The target was a zinc-finger domain-containing protein from Moraxellaceae: MPLKKIPRHLATHLTLSCEQATKNISMSHEVTLPKSTQLRLKLHRMLCKECEQFYQNDKELSRIIDAHKQQ

The starting binder was a nanobody (VHH) of 119 residues: QVQLVESGGGLVQAGGSLRLSCAASGYTDSTAYYGWYRQAPGKERELVAGIRTIGGRTYYADSVKGRFTISRDNAKNTVYLQMNSLKPEDTAVYYCAAITYEDGLREYWGQGTQVTVSS

Computed backbone of the complex, before any changes:
């Protein structure tokens, strides 16, 4: 069954705003996010390429910082 | 492109305080992280304190927790390291570093400022 195409801006309002998504990504390095928030964040990243890019870059940033802690 | 200039280093007595500044200039809007690092003679550079620009989450090495505070003035693109209760073991060259969200992640380093703590 084909799914109806949902405009990106409408889909982001139904899951999380981009501001909320980037804040939650950054906060996840300090605390474990609630499972519902993790799911909404995953759904948002599937629908918003800018937030997916931020997620990947922030993940790599965390790896760099962790490497610096080992030295 | 980002340029970093550290200042505020010097000679201080043990138990004293010092405040380092790192002035960032250039295309700073995409900066994701600032860190203070130090390198004592004969030792490897170590991460002392770091701050993420989104959310403001901080990190401190165990050796400086409770004594050092990293902070940031967004309006001035300046990052500070407040160093209290200094010990001779804190003697090192202190470096400011920034990591930016450019095409991938890009690291920039300052030239360093000397901190010397006398007993």
């Amino acid at each position: 069954m084909p799914l109806k195409k949902i405009p990106r801006h409408l889909a982001t309002h139904l899951t999380l705003s981009c501001e909320q998504a980037t804040k939650n990504i950054s906060m996840s390095h300090e605390v474990t996010l609630p499972k519902s928030t993790q799911l909404r964040l995953k759904l948002h990243r599937m629908l918003c390429k800018e937030c997916e890019q931020f997620y990947q870059n922030d993940k790599e940033l965390s790896r760099i910082i962790d490497a610096h802690k080992q030295q | 492109q980002v340029q970093l200039v550290e200042s505020g280093g010097g000679l201080v007595q043990a138990g004293g305080s010092l405040r380092l500044s790192c002035a960032a200039s250039g295309y700073t809007d995409s900066t994701a992280y600032y860190g203070w690092y130090r390198q004592a003679p004969g030792k490897e550079r170590e991460l002392v304190a770091g701050i993420r620009t989104i959310g403001g989450r901080t990190y401190y090495a165990d050796s400086v927790k409770g004594r050092f505070t990293i902070s940031r003035d967004n309006a001035k693109n300046t990052v500070y390291l407040q160093m209290n209760s200094l010990k001779p073991e804190d003697t090192a060259v202190y470096y400011c570093a920034a990591i930016t969200y450019e095409d991938g992640l890009r690291e920039y380093w300052g030239q360093g400022t000397q901190v010397t703590v006398s007993s």

The site was almost entirely helical and drew on two stretches of the target. One included T22, K23, S26, M27, H29 and E30. The other ran from F54 to Q71 and set hydrophobic F54, L61, I64 and I65 among polar and charged neighbors. Residues are numbered sequentially along each chain, not by an antibody scheme. All structures and outcomes described here were computed, and none was measured in an experiment.

In the starting complex, the binder's Y33 in CDR1 lay against target L61 and I65. In CDR2, R52 hydrogen-bonded to target H29 and S62 and formed a salt bridge with D58. Binder I54 met target S26 and F54, R57 met target H29 and E30, and Y59 met target K69. In CDR3, I99 touched target L61, Y101 touched target F54 and N57, and L105 covered target E60, L61 and I64. Framework residues Y37 and L47 rested against target H68. Each variant was built on the best design so far, called the template, and every substitution was in the binder.

Were the binder to take on Y59N+L105W, the predicted result would be essentially no change in binding. The larger W105 kept leucine's partners and reached target N57, while the short N59 only grazed target K69 and E30. Elsewhere, binder E107 gained a hydrogen bond to target H68, but Y101 left target F54 and N57. Gains and losses may have cancelled, and the starting design remained the template.

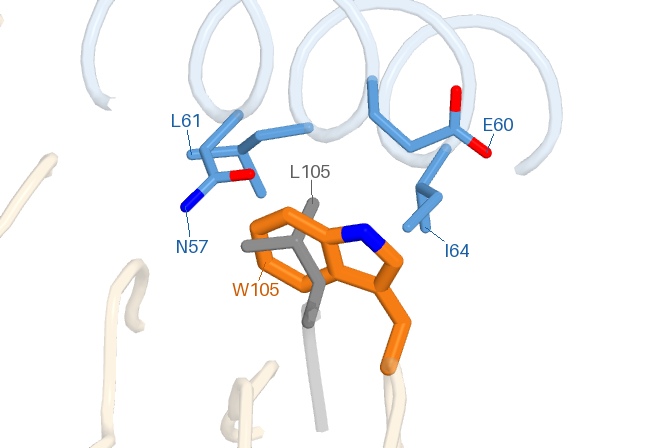
L105W is shown with the old side chain in gray, the new one in orange, and target N57, E60, L61 and I64 in blue. These views use one predicted model apiece and draw its polar contacts as dashes; the text goes by what most predictions agree on, which may be fewer bonds.

After Y33S+Y59N, predicted binding to the target was sharply reduced. The binder could not be placed reliably, so its new contacts were unknown. Serine is too small to cover target L61 and I65 as tyrosine had, and Y59N had been tolerated alongside L105W. Suspicion therefore fell on Y33S, although it was not tested alone.

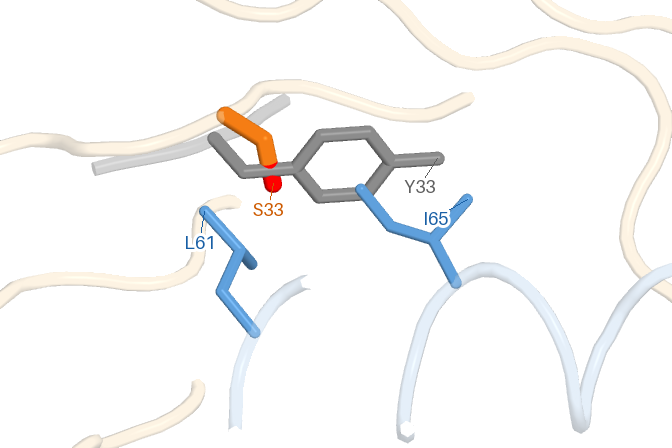
Y33S is shown beside target L61 and I65.

When Y33F+R52H+E107D was modeled, the complex with the target was destabilized, and no dependable binding geometry emerged. Histidine, shorter than arginine and mostly uncharged, was unlikely to reproduce the links from R52 to target H29, D58 and S62. However, Y33 also lost its hydroxyl, and E107, which had only skimmed target I64 and H68, was shortened. The blame could not be divided, and the variant was dropped.

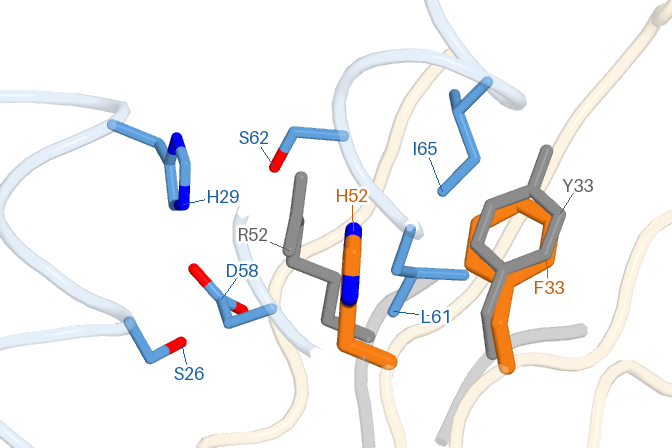
R52H and Y33F are shown with target S26, H29, D58, L61, S62 and I65.

Were the binder to carry R57S, the expected result would be an improvement in binding. Arginine had lain across target H29 and E30, whereas serine touched only E30. The backbone of neighboring binder T58 now hydrogen-bonded to that glutamate, and R52 reached target L61. A positive charge might seem the natural partner for E30, but the arginine had formed no salt bridge, and a small residue probably let the backbone settle closer. This variant became the template.

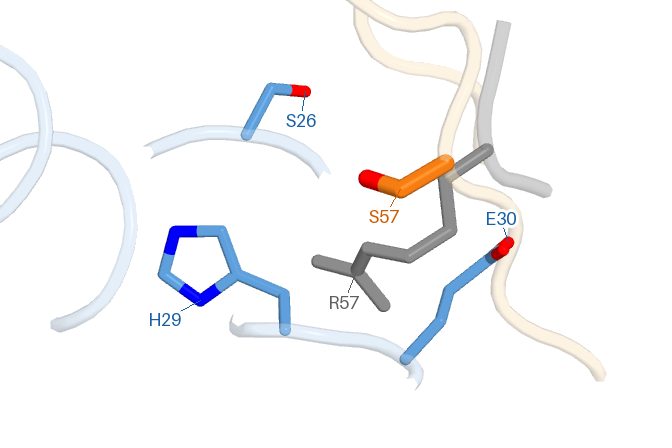
R57S is shown next to target S26, H29 and E30.

Computed binding after Y59F+Y101R was about the same. F59 kept target K69 and added I65. Y101 had touched only target N57 in this template, while R101 hydrogen-bonded to it and also met target F54. Binder R52, meanwhile, lost its hydrogen bond to target H29. The added contacts brought no clear advantage, and neither substitution was kept.

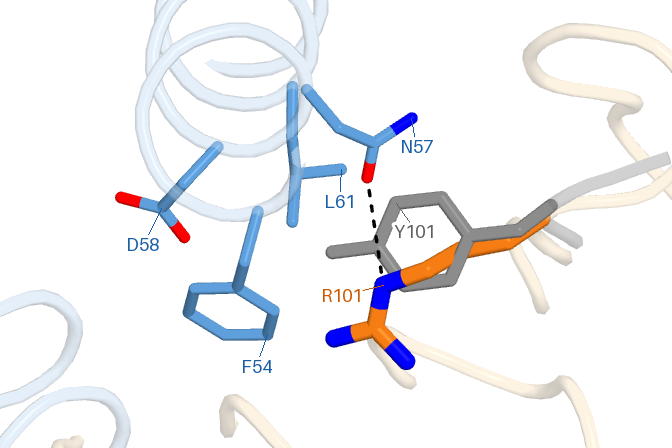
Y101R is shown among target F54, N57, D58 and L61.

When I54Y+G55I+Y101R was modeled, the complex was stabilized. I54 had touched target T22 and F54 and made a backbone hydrogen bond to S26. Y54 spread across all of these and target K23, with its hydrogen bond going to T22. Where glycine had scarcely reached target S26, I55 lay against S26 and M27. R101 again engaged target F54 and N57, this time with a salt bridge to D58.

Binder S57 also gained a hydrogen bond to target E30, although Y33 and R52 slipped off target L61 and R52 lost its bond to target H29. Broader coverage and a well-placed charge plausibly outweighed those losses, but no single substitution could claim the gain. All three entered the template.

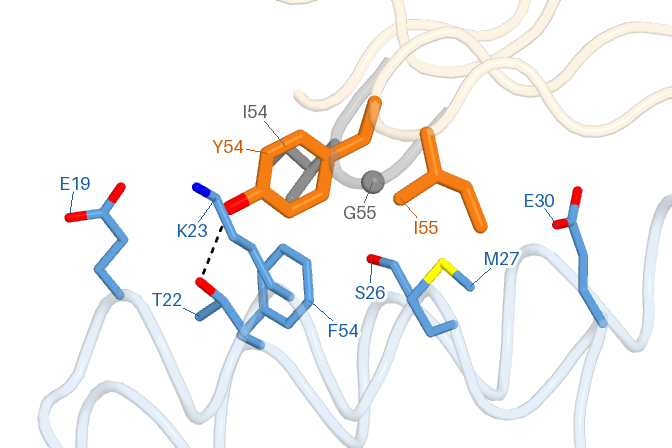
I54Y and G55I are shown with target residues including T22, K23, S26, M27 and F54.

Were the template to take on L105I, the predicted result would be a large loss of binding. Isoleucine touched the same target residues as leucine, E60, L61 and I64. Elsewhere, binder Y54 lost target F54, and R101 lost its hydrogen bond to target N57. These changes hardly explained so large a drop. Isoleucine branches at the beta carbon, next to the backbone, and that shape may have fitted poorly or strained CDR3.

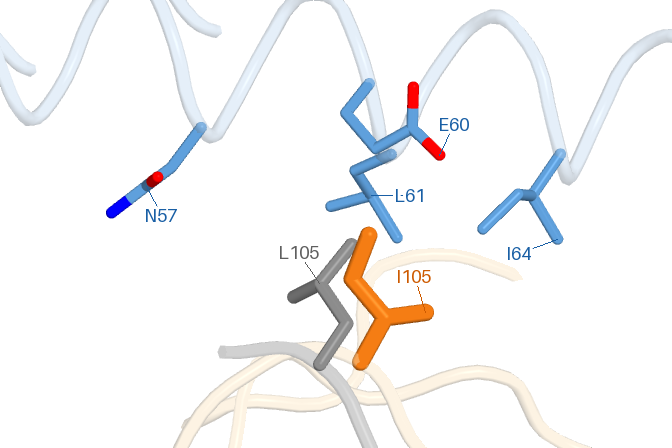
L105I is shown against target N57, E60, L61 and I64.

Binding after Y59W was predicted to be roughly unchanged. Tryptophan lay against target K69 just as tyrosine had, and nothing else shifted. The larger ring apparently found nothing more to cover, so the template kept Y59.

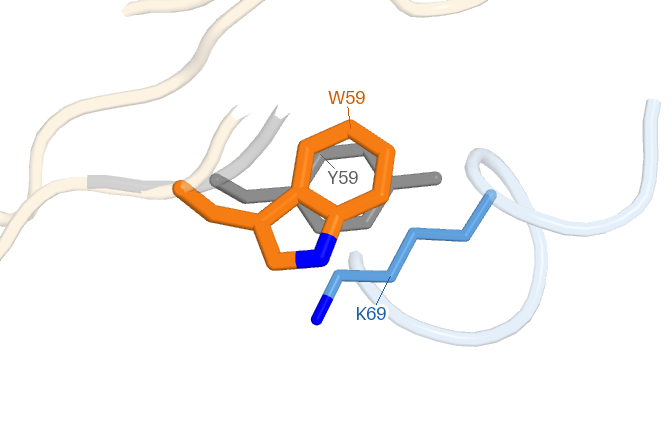
Y59W is shown beside target K69.

When L105V was modeled, the complex was strongly destabilized. Valine still met target E60, L61 and I64, but the wider interface rearranged. Some contacts appeared, such as binder I99 with target I65, while binder L47, Y54 and I55 parted from target H68, F54 and S26, respectively. Valine is also beta-branched, which supported the inference that shape mattered here beyond simple hydrophobicity.

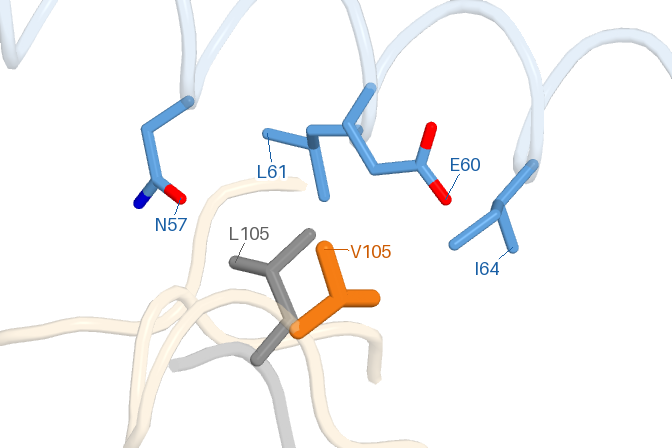
L105V is shown with target N57, E60, L61 and I64.

Had the binder taken on L105M, little change in binding would have been expected. Methionine kept leucine's partners and added target N57. Binder Y33 gained target L61 and I99 gained target I64, while R101 lost its links to target N57 and D58. Like leucine and tryptophan, methionine has reach and no beta branch, which may be why it was tolerated. L105 stayed in the template.

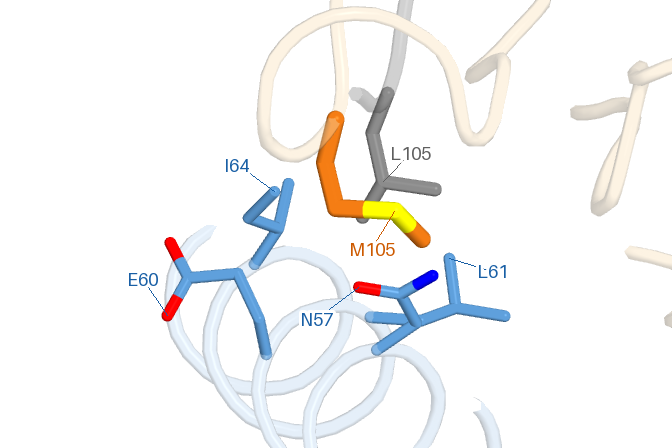
L105M is shown facing target N57, E60, L61 and I64.

After the reversion S57R, computed binding was reduced. Arginine still touched target E30 but lacked serine's hydrogen bond to it, and binder R101 came away from target N57. Serine had now outperformed arginine in two backgrounds, suggesting that a short-range hydrogen bond suited this spot better than a long, charged side chain.

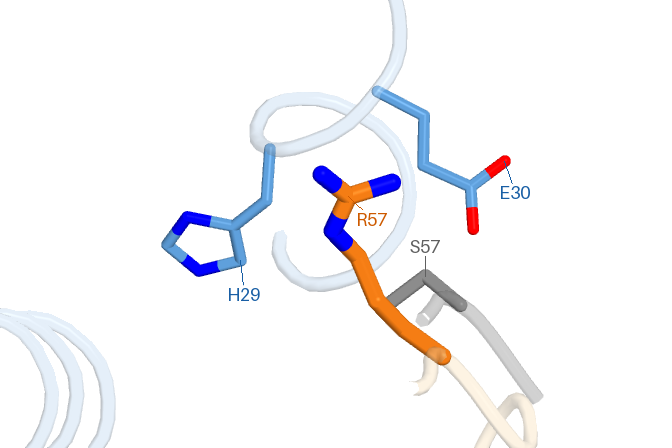
S57R is shown near target H29 and E30.

When Y33D was modeled, the complex was severely destabilized. The tyrosine had rested on target I65, and with aspartate the binder found no trustworthy position. This single substitution isolated the importance of position 33. The likely cause was the exchange of a broad ring for a small charged group, which is costly to bury against a hydrophobic surface.

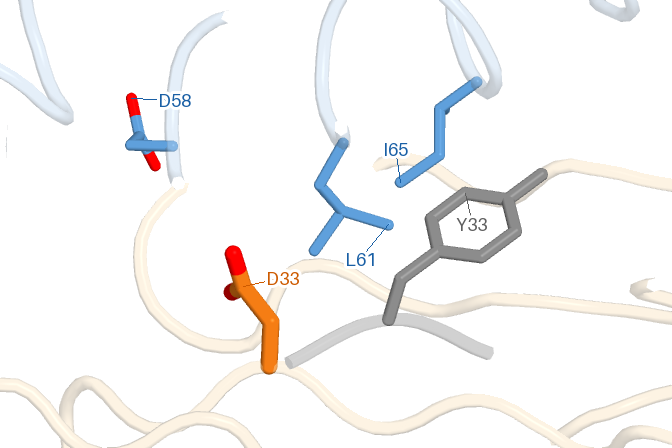
Y33D is shown with target D58, L61 and I65.

Were the binder to adopt A32I+Y33V+S57R, the predicted result would be a large loss of binding. In the template, A32 had brushed target L61, Y33 had met target I65, and S57 had bonded to target E30. The variant's arrangement was too uncertain to read. S57R was already unfavorable alone, and losing the ring at 33 or adding bulk at 32 may have compounded the damage.

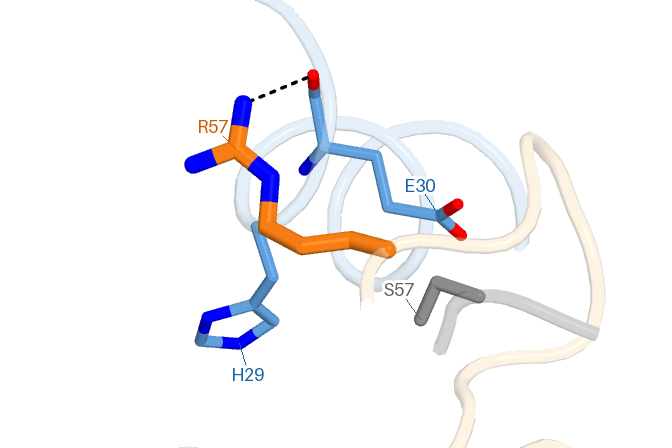
S57R, one of this variant's substitutions, is shown with target H29 and E30.

Predicted binding after I55L+I99T was greatly reduced, and the binder's placement was again unresolved. I55 had covered target S26 and M27, and I99 had touched target L61. Leucine altered the shape at the first position, while threonine brought a hydroxyl to a hydrophobic contact at the second. Either could have been responsible, and both isoleucines were retained.

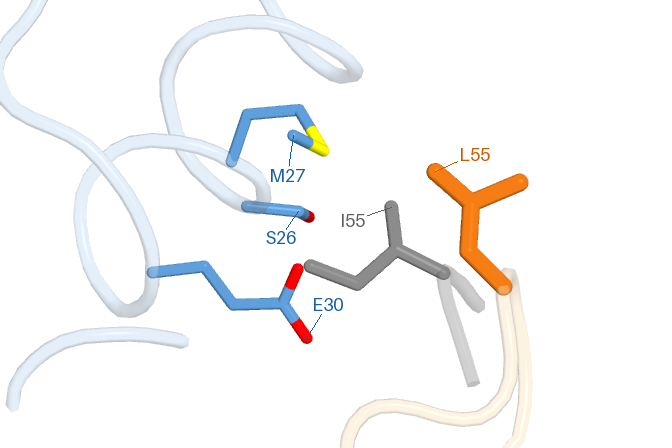
I55L is shown near target S26, M27 and E30, with the variant laid onto the template's pose.

When Y33W+Y54I+Y59D was modeled, the complex was destabilized. W33 reached target L61 as well as I65, and D59 formed a salt bridge with target K69. However, I54 gave up tyrosine's contacts with target T22 and K23, including the hydrogen bond, and binder R101 lost target N57 and D58. The losses seemed to outweigh the attractive new ion pair, though the three effects were not separable. The template stood.

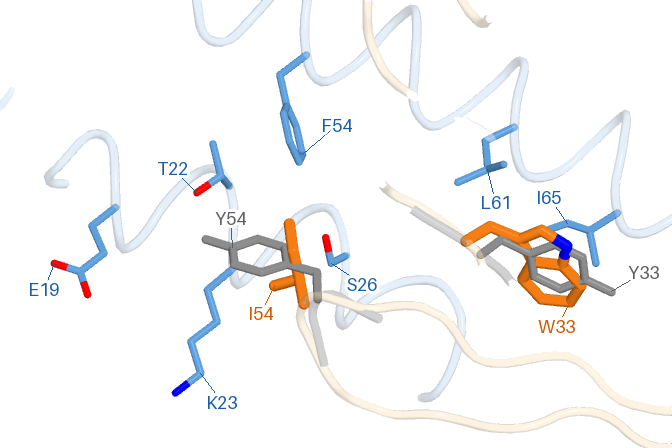
Y54I and Y33W are shown with target residues including T22, K23, S26, F54, L61 and I65.

Had the binder taken on Y33M+S57M+Y59N, a steep loss of binding would have been expected. No credible arrangement of the complex was obtained. The substitutions removed the rings that had met target I65 and K69, along with the hydroxyl beside target E30. The result fitted the earlier sensitivity of binder positions 33 and 57 without singling out either.

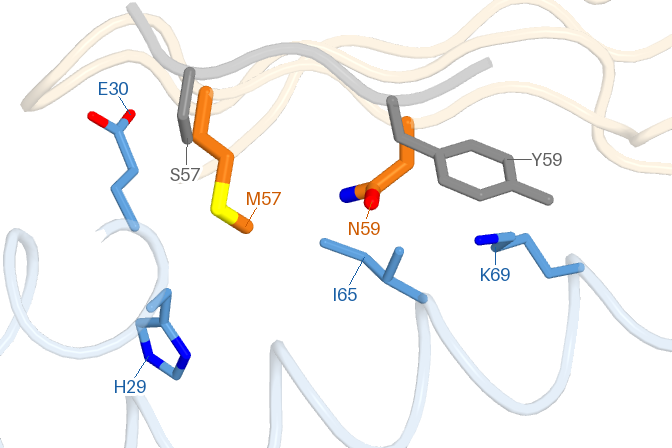
S57M and Y59N are shown with target H29, E30, I65 and K69.

After Y33W+E102D, predicted binding to the target was improved. W33 lay against target I65 as tyrosine had, binder position 102 made no lasting target contact before or after, and Y54 lost its contact with target S26. The contacts thus did not explain the gain. The larger ring may have covered the hydrophobic surface better, or aspartate may have influenced the shape of CDR3. Both substitutions were carried forward.

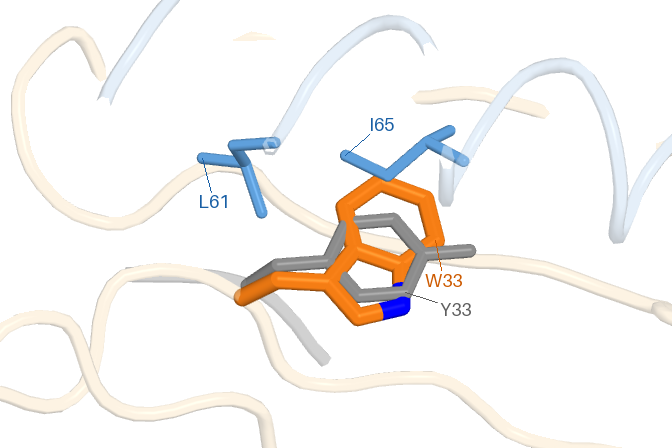
Y33W is shown against target L61 and I65.

The best design overall was therefore Y33W+I54Y+G55I+R57S+Y101R+E102D. It was predicted to bind far better than the starting nanobody, with moderate confidence in its modeled interface.

Its sequence was: QVQLVESGGGLVQAGGSLRLSCAASGYTDSTAWYGWYRQAPGKERELVAGIRTYIGSTYYADSVKGRFTISRDNAKNTVYLQMNSLKPEDTAVYYCAAITRDDGLREYWGQGTQVTVSS

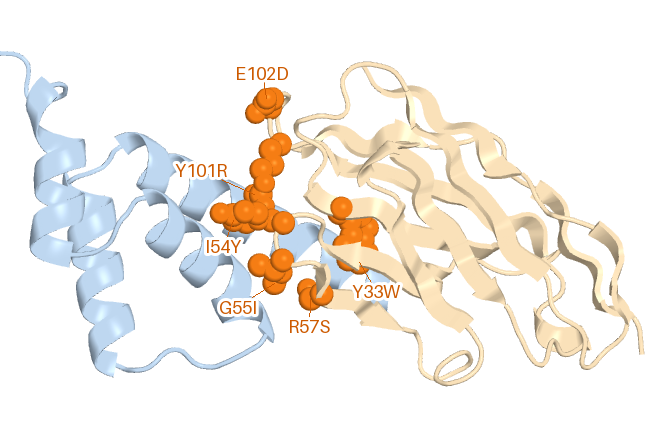
The whole final complex is shown with the target in pale blue, the binder in pale orange, and side chains that differ from the start as orange spheres.

Against the target's hydrophobic L61, I64 and I65, the predictions favored a large aromatic residue at binder position 33 and leucine at 105, where methionine did about as well, with I99 retained alongside. On the stretch from target T22 to E30, they favored a small hydrogen-bonding serine at binder 57. They also favored binder Y54 and I55 there, as a group with R101, whose charge paired with target D58. Binder R52 remained at target H29 and S62, and binder Y37, L47 and E107 gathered around target H68. Position 59, beside target K69, accepted several side chains.

The clearest things to avoid were beta-branched residues at binder 105, aspartate at 33 and arginine at 57. Combinations that removed the ring at 33, or replaced R52, Y54, or I55 and I99 together, also fared poorly. Overall, the predictions favored well-shaped hydrophobic coverage of the helices, bordered by polar side chains of the appropriate length.